# A nanobody against a Methanospirillum transcriptional regulator

The target is a transcriptional regulator from Methanospirillum, or possibly one domain of it.

Target sequence: MRKDDFLEIIHATADLNSQTVSLIRIMILWALNDVSPDGVTARHLKGALQVHEGSLYSNLDALERMGYIQSQMTRFESKEIKMYTITPAGLEEWKKLSRWFQMITRCHEDGQ

Starting nanobody, numbered sequentially along the chain: QVQLQESGGGLVQAGGSLRLSCTYSGQISSWYTMGWFRQAPGKERETVATIFLVDGDTQYADAVKGRFTISRDNAKDTVYLEMNSLKPEDTAVYYCASNRGYRIGTGYSNWGQGTQVTVSS

Structure prediction before any mutation:
């Protein structure tokens, strides 16, 4: 690992919001970034991520309180459906997370 | 980009059945919603049925519930619409469409060219 890479990783780590660094929160941000600017429902996330319902909702609430995701009610026919989308702040935090993952797992140009 | 090709339309008597197929090519992730939509002459395009590919979750317009079934075959990159107990009111051009993420309404990003379904009384 080059000296510049080491310092870059340390600075990138310090720039993350550590409250987003959990498996379920990372997976929620990953999913909502992938579908952005559209969204999905909590039911879709539960099925896709294969997570327990109570854990999913508590983490959706946490990410929403952080301002990284938002929810909106929409209608299909006479049914109301709650949709989750990633916010601009969430997209920015996901970019930091994604860059951080790339830095600690990247293929080395110099072989180390 | 996603390319969509519908097939299976035609003329059928009231009470009859048809199966529409939509074959898709290009990059499609599990997070895509596929859907069948229809437009009768002089009417706006409306949702018939949708399927969210990651978990198979489906939605149906009230007018087709119990009569139509949307399904998928991931091995053949195909989505189907099985239409039973067809009525003259089901006469329309049927479109397959896809969108990244779950989408409500008719604002999908990719559309097929449509296939005519005509139900005679």
């Amino acid at each position: 690992m080059r000296k510049d890479d080491f310092l870059e990783i340390i600075h990138a780590t310090a720039d993350l919001n550590s409250q987003t660094v959990s498996l379920i929160r990372i997976m929620i941000l990953w999913a909502l970034n992938d579908v952005s600017p559209d969204g999905v429902t909590a039911r879709h996330l539960k099925g896709a991520l294969q997570v327990h319902e109570g854990s999913l909702y508590s983490n959706l609430d946490a990410l929403e309180r952080m301002g990284y995701i938002q929810s909106q009610m929409t209608r299909f026919e006479s049914k109301e459906i709650k949709m989750y989308t990633i916010t601009p702040a969430g997209l920015e935090e996901w970019k930091k997370l994604s860059r951080w993952f790339q830095m600690i797992t990247r293929c080395h140009e110099d072989g180390q | 980009q996603v390319q969509l090709q519908e097939s299976g339309g035609g003329l059928v008597q009231a009470g009859g059945s048809l199966r529409l197929s939509c074959t898709y090519s290009g990059q499609i992730s599990s997070w895509y919603t596929m859907g069948w939509f229809r437009q009768a002459p002089g009417k706006e395009r409306e949702t018939v049925a949708t399927i969210f590919l990651v978990d198979g979750d489906t939605q149906y317009a009230d007018a087709v519930k119990g009569r139509f079934t949307i399904s998928r075959d991931n091995a053949k990159d195909t989505v189907y619409l099985e239409m039973n107990s067809l009525k003259p009111e089901d006469t329309a051009v049927y479109y397959c469409a896809s969108n990244r993420g779950y989408r409500i309404g008719t604002g999908y990003s990719n559309w097929g060219q449509g296939t005519q379904v005509t139900v005679s009384s």

All structures and binding effects here are computed predictions, not experimental measurements.

## 1. Y102→K

The starting nanobody is the first template. Its Y102, in CDR3, lies against target V40, T41, H44 and M83 and forms a backbone-to-backbone hydrogen bond with G39. A change to lysine is predicted to destabilize the complex severely, leaving no reliable binding pose. A flexible, charged chain probably cannot replace the ring's broad packing surface. The template keeps Y102.

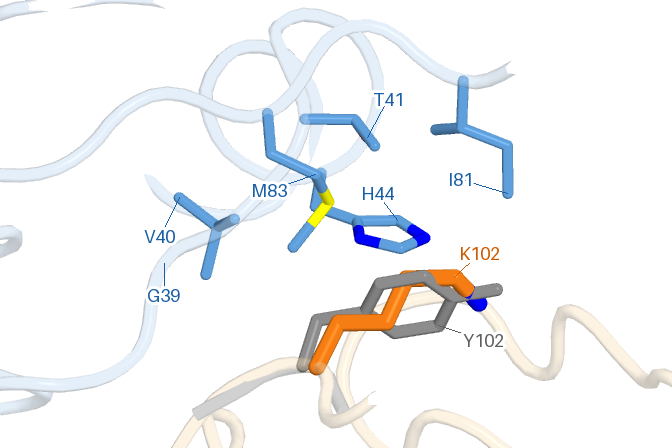
Y102→K, with the old side chain gray, the new one orange, and target G39, V40, T41, H44, I81 and M83 blue. Only one of the repeated predictions is pictured each time, with dashes for its possible hydrogen bonds; the text follows the consensus of the predictions, so the two can differ.

## 2. V54→Y and N99→Y

In CDR2, V54 rests on target A48, while N99 in CDR3 hydrogen-bonds to target D38. Tyrosines at both positions leave predicted stability about unchanged, and neither is kept. Y54 only grazes target G47 and A48; Y99 retains the bond to D38 and also packs against it. Elsewhere, binder D55 gains polar contacts with target R43 and H44, while binder W31 and F52 lose some hydrophobic packing. These shifts may cancel out.

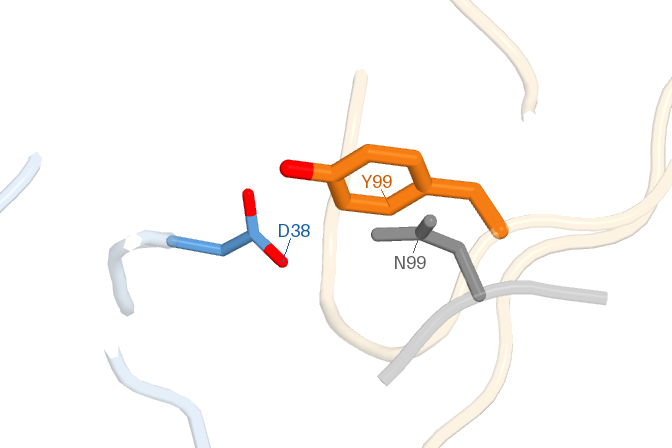
N99→Y beside target D38.

## 3. D57→L

D57, in CDR2, forms a salt bridge with target R43 and both touches and hydrogen-bonds to H44. Leucine is predicted to stabilize the complex and enters the template. It gives up the polar bonds and packs against the same residues. Exposed salt bridges often contribute little because water competes for the charges, so covering the arginine's hydrocarbon stem and the histidine ring may be worth more.

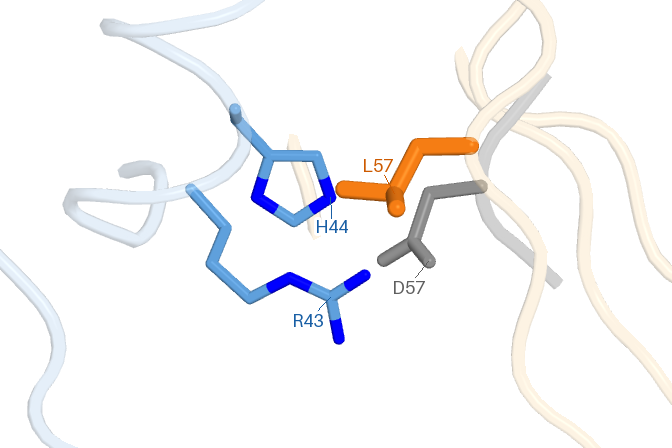
D57→L beside target R43 and H44.

## 4. D55→I and Q59→P

Both changes fall in CDR2, where D55 contacts target G47 and Q59 leans on target F76. The prediction is a greatly destabilized complex with no dependable pose, so both are dropped. Proline lacks a backbone NH and could distort the chain, but its effect cannot be separated from isoleucine's.

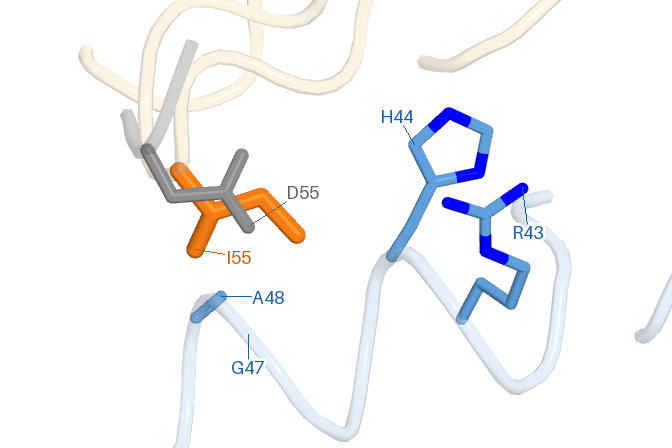
D55→I, overlaid on the template's pose, near target R43, H44, G47 and A48.

## 5. D55→N and N99→F

In the current template, D55 touches target G47 and N99 only brushes target D38. Together, these changes are predicted to destabilize the complex sharply, and the template stands. The new contacts are uncertain. Phenylalanine lacks the hydroxyl that probably let tyrosine bond to D38 in step 2, although losing the charge at binder position 55 could also matter.

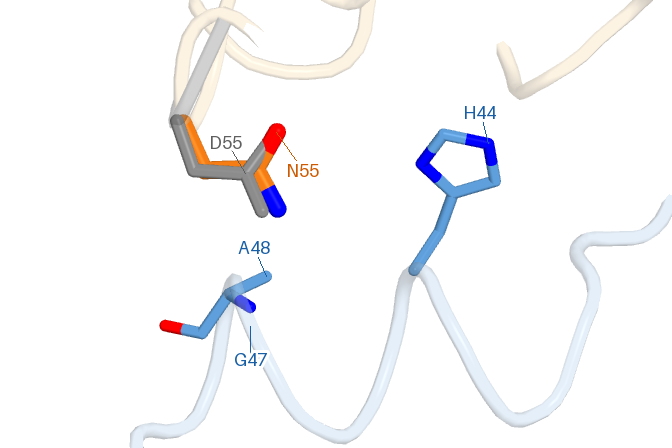
D55→N near target H44, G47 and A48.

## 6. N99→A

This step changes only N99, with its faint contact to target D38. Alanine brings a large predicted destabilization and is discarded. So slight a contact does not explain so large an effect. Still, the variants at this position suggest that a side chain able to donate a hydrogen bond is useful.

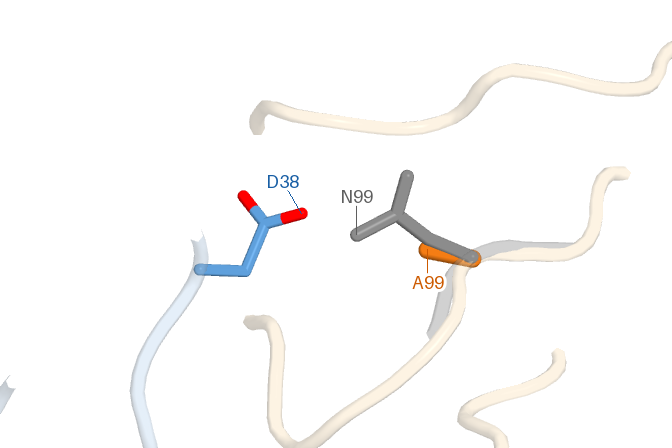
N99→A, overlaid on the template's pose, beside target D38.

## 7. F52→S

The ring of F52, in CDR2, sits against target H44. With serine, the complex is predicted to be strongly destabilized, and the nanobody cannot be placed reliably. A small polar group likely leaves a gap beside the histidine. F52 stays.

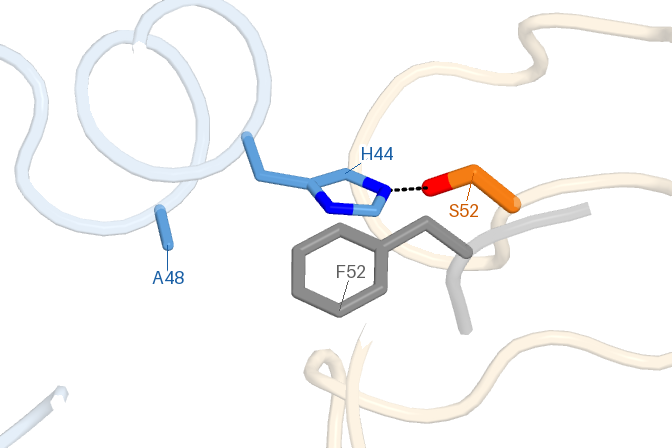
F52→S near target H44 and A48.

## 8. I104→V

I104, in CDR3, meets R75, F76 and I81 on the target's strands. Shortening it to valine is predicted to stabilize the complex, and V104 joins the template. It contacts target T74 and F76; meanwhile, binder R103 gains packing against target D38, and binder Y102 loses touch with target V40. The smaller, still hydrophobic side chain may let the loop settle more comfortably.

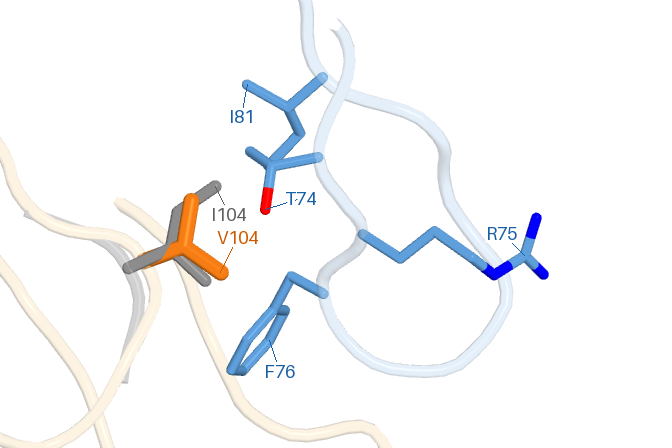
I104→V among target T74, R75, F76 and I81.

## 9. V54→I and Y102→D

V54 touches target A48, while Y102 covers target T41, H44 and M83 and bonds to the backbone of G39. The pair heavily destabilizes the modelled complex, yields no trustworthy pose and is set aside. Given step 1, replacing the ring with a charge is the likelier cause, though isoleucine is not tested alone.

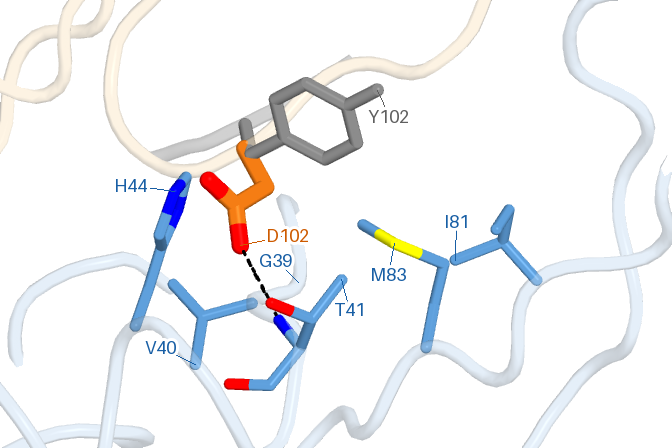
Y102→D with target G39, V40, T41, H44, I81 and M83.

## 10. F52→N

Binder F52, still against target H44, now becomes asparagine. Major destabilization is predicted, with no clear binding arrangement, so the template is unchanged. Asparagine offers hydrogen bonds, as serine does, but this site appears to need a larger, less polar surface.

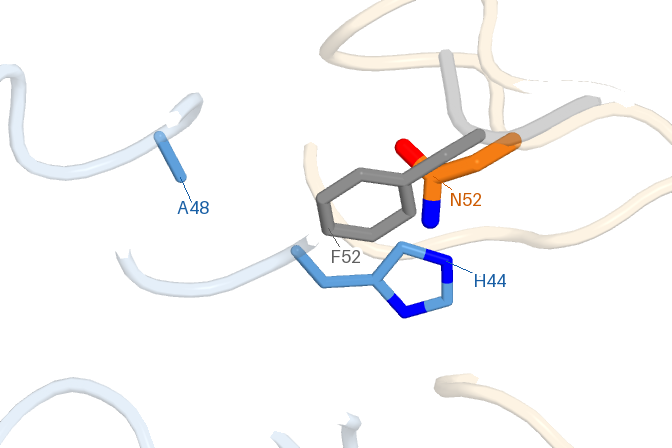
F52→N near target H44 and A48.

## 11. G101→A and V104→W

Within CDR3, G101 skims target V35, G39 and V40, and V104 rests on target T74 and F76. Enlarging both is predicted to destabilize the complex greatly, and neither change is retained. Without a credible pose, the cause is open: alanine may crowd the loop, tryptophan may overfill a site that suits valine, or both.

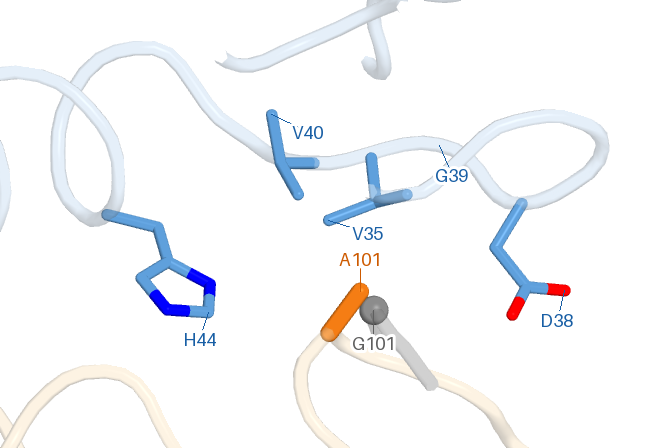
G101→A near target V35, D38, G39, V40 and H44.

## 12. G101→S

Here G101 alone changes, at its close approach to target V35, G39 and V40. Serine is enough to destabilize the predicted complex severely, so glycine remains. There may be no room for a side chain, or the loop may need backbone angles that only glycine adopts easily.

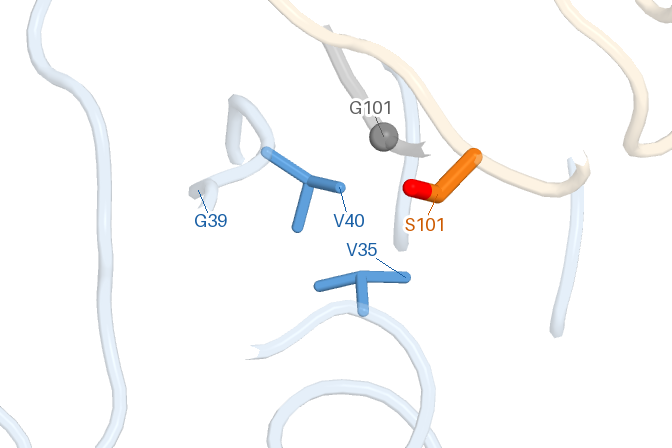
G101→S beside target V35, G39 and V40.

## 13. R103→G

R103, in CDR3, lies along target D38 and forms a salt bridge with it. Glycine is expected to destabilize the complex substantially and is not adopted. No convincing pose emerges. The change removes charge pairing and packing while loosening the backbone, any of which could contribute.

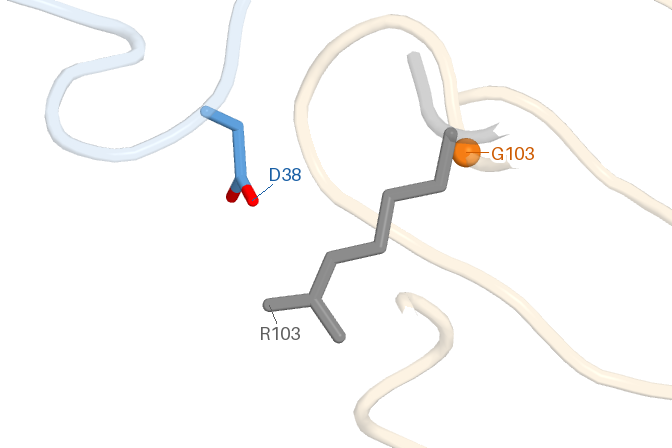
R103→G beside target D38.

## 14. G101→T

Threonine puts a branched side chain where G101 lightly touches target V35, G39 and V40. The computed complex is strongly destabilized, and the template keeps glycine. As with serine, limited space or backbone strain is a plausible reason.

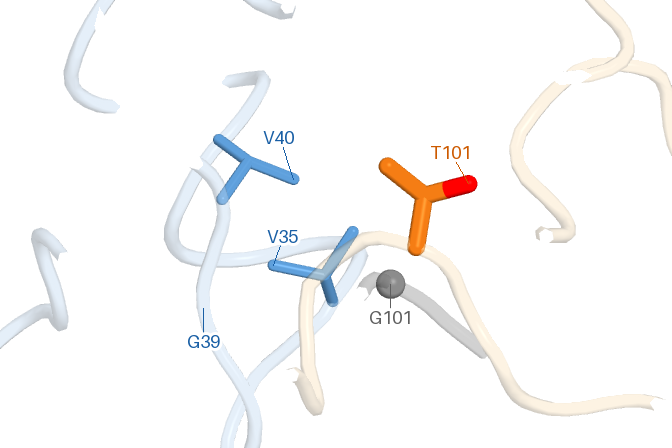
G101→T, overlaid on the template's pose, near target V35, G39 and V40.

## 15. Y102→Q

Neutral glutamine replaces the binder ring that spans target T41, H44 and M83. It is predicted to destabilize the complex drastically, leaving the pose unresolved, and Y102 stays. Charge alone is therefore unlikely to explain the lysine and aspartate results; all these variants share the loss of the aromatic side chain.

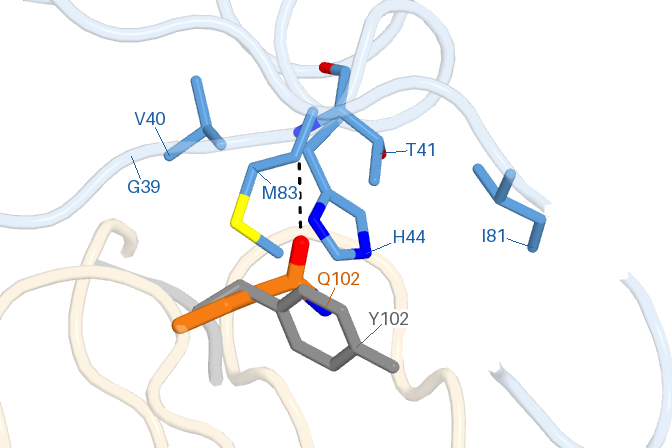
Y102→Q with target G39, V40, T41, H44, I81 and M83.

## 16. L57→T and V104→W

L57 lies across target R43 and H44, and V104 contacts target T74 and F76. A large predicted destabilization follows, with no reliable contacts to inspect, and the template holds. Tryptophan also appears in step 11, which casts suspicion on its bulk, but it is never tested alone. Threonine may also sacrifice leucine's packing.

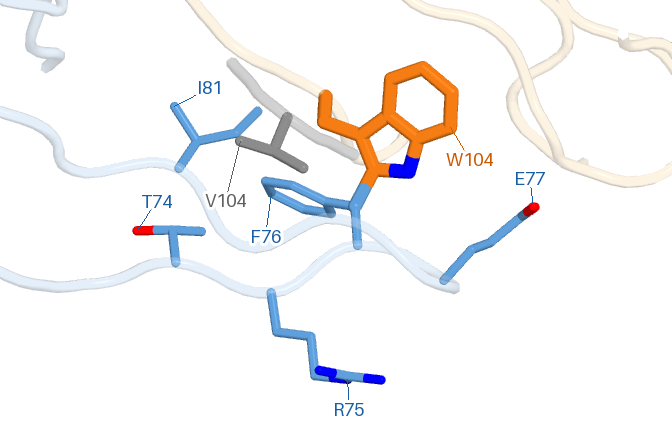
V104→W among target T74, R75, F76, E77 and I81.

## 17. W31→F and D55→G

W31, in CDR1, spreads over the target's helical residues W30, A31, D34, V35, L45, A48 and L49; binder D55 touches target G47. These changes are predicted to stabilize the complex, and both are kept. F31 retains contact with target W30, A31, D34 and V35, while G55 scarcely reaches G47. Binder S29 gains a hydrogen bond to target D34, and binder F52 now meets target V40. A smaller ring or a more flexible CDR2 may improve the fit, but neither change can be credited separately.

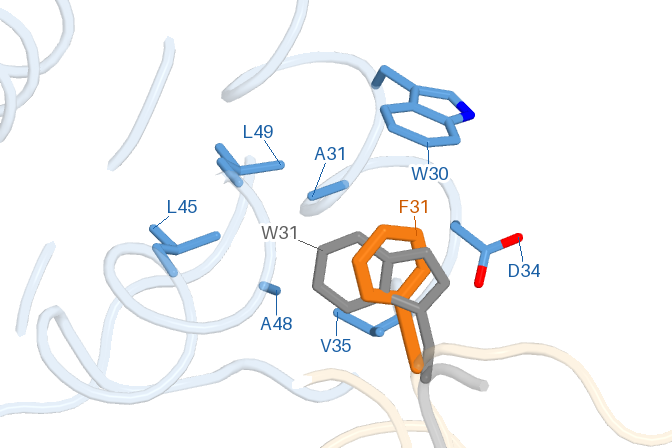
W31→F with target W30, A31, D34, V35, L45, A48 and L49.

## What the target wants from a binder

The best design comes from step 17 and combines W31→F, D55→G, D57→L and I104→V. Its interface is confidently modelled, and the complex is predicted to be far more stable than at the start.

Final nanobody: QVQLQESGGGLVQAGGSLRLSCTYSGQISSFYTMGWFRQAPGKERETVATIFLVGGLTQYADAVKGRFTISRDNAKDTVYLEMNSLKPEDTAVYYCASNRGYRVGTGYSNWGQGTQVTVSS

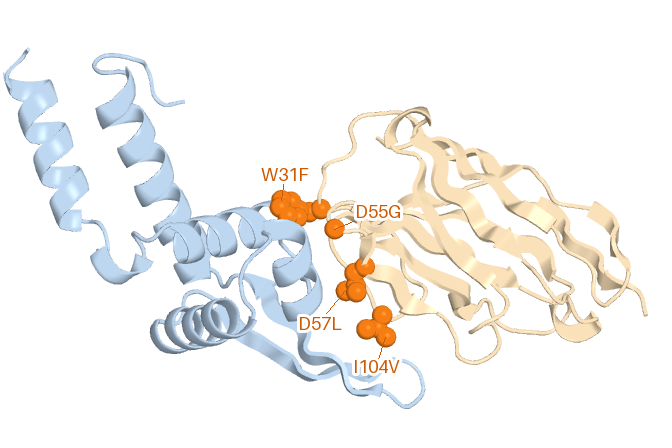
The final complex, with the target pale blue, the binder pale orange and side chains that differ from the start as orange spheres.

The predictions favor aromatic and hydrophobic packing around target H44, supplied by binder Y102, F52 and L57. On either side, they favor F31 against the target's helical surface, tested only alongside G55, and a compact V104 against target T74 and F76.

Polar partners suit the target's aspartates. Binder R103 and a hydrogen-bond donor at position 99 face D38, while binder S29 and R100 engage D34, although no step varies those last two. Binder position 101 is best left as glycine.

The predictions argue against polar or charged replacements for the rings at binder positions 52 and 102, adding a side chain at 101, or stripping away the partners of target D38. Proline at 59 and tryptophan at 104 also look unfavorable, with less certainty because each appears only in paired changes.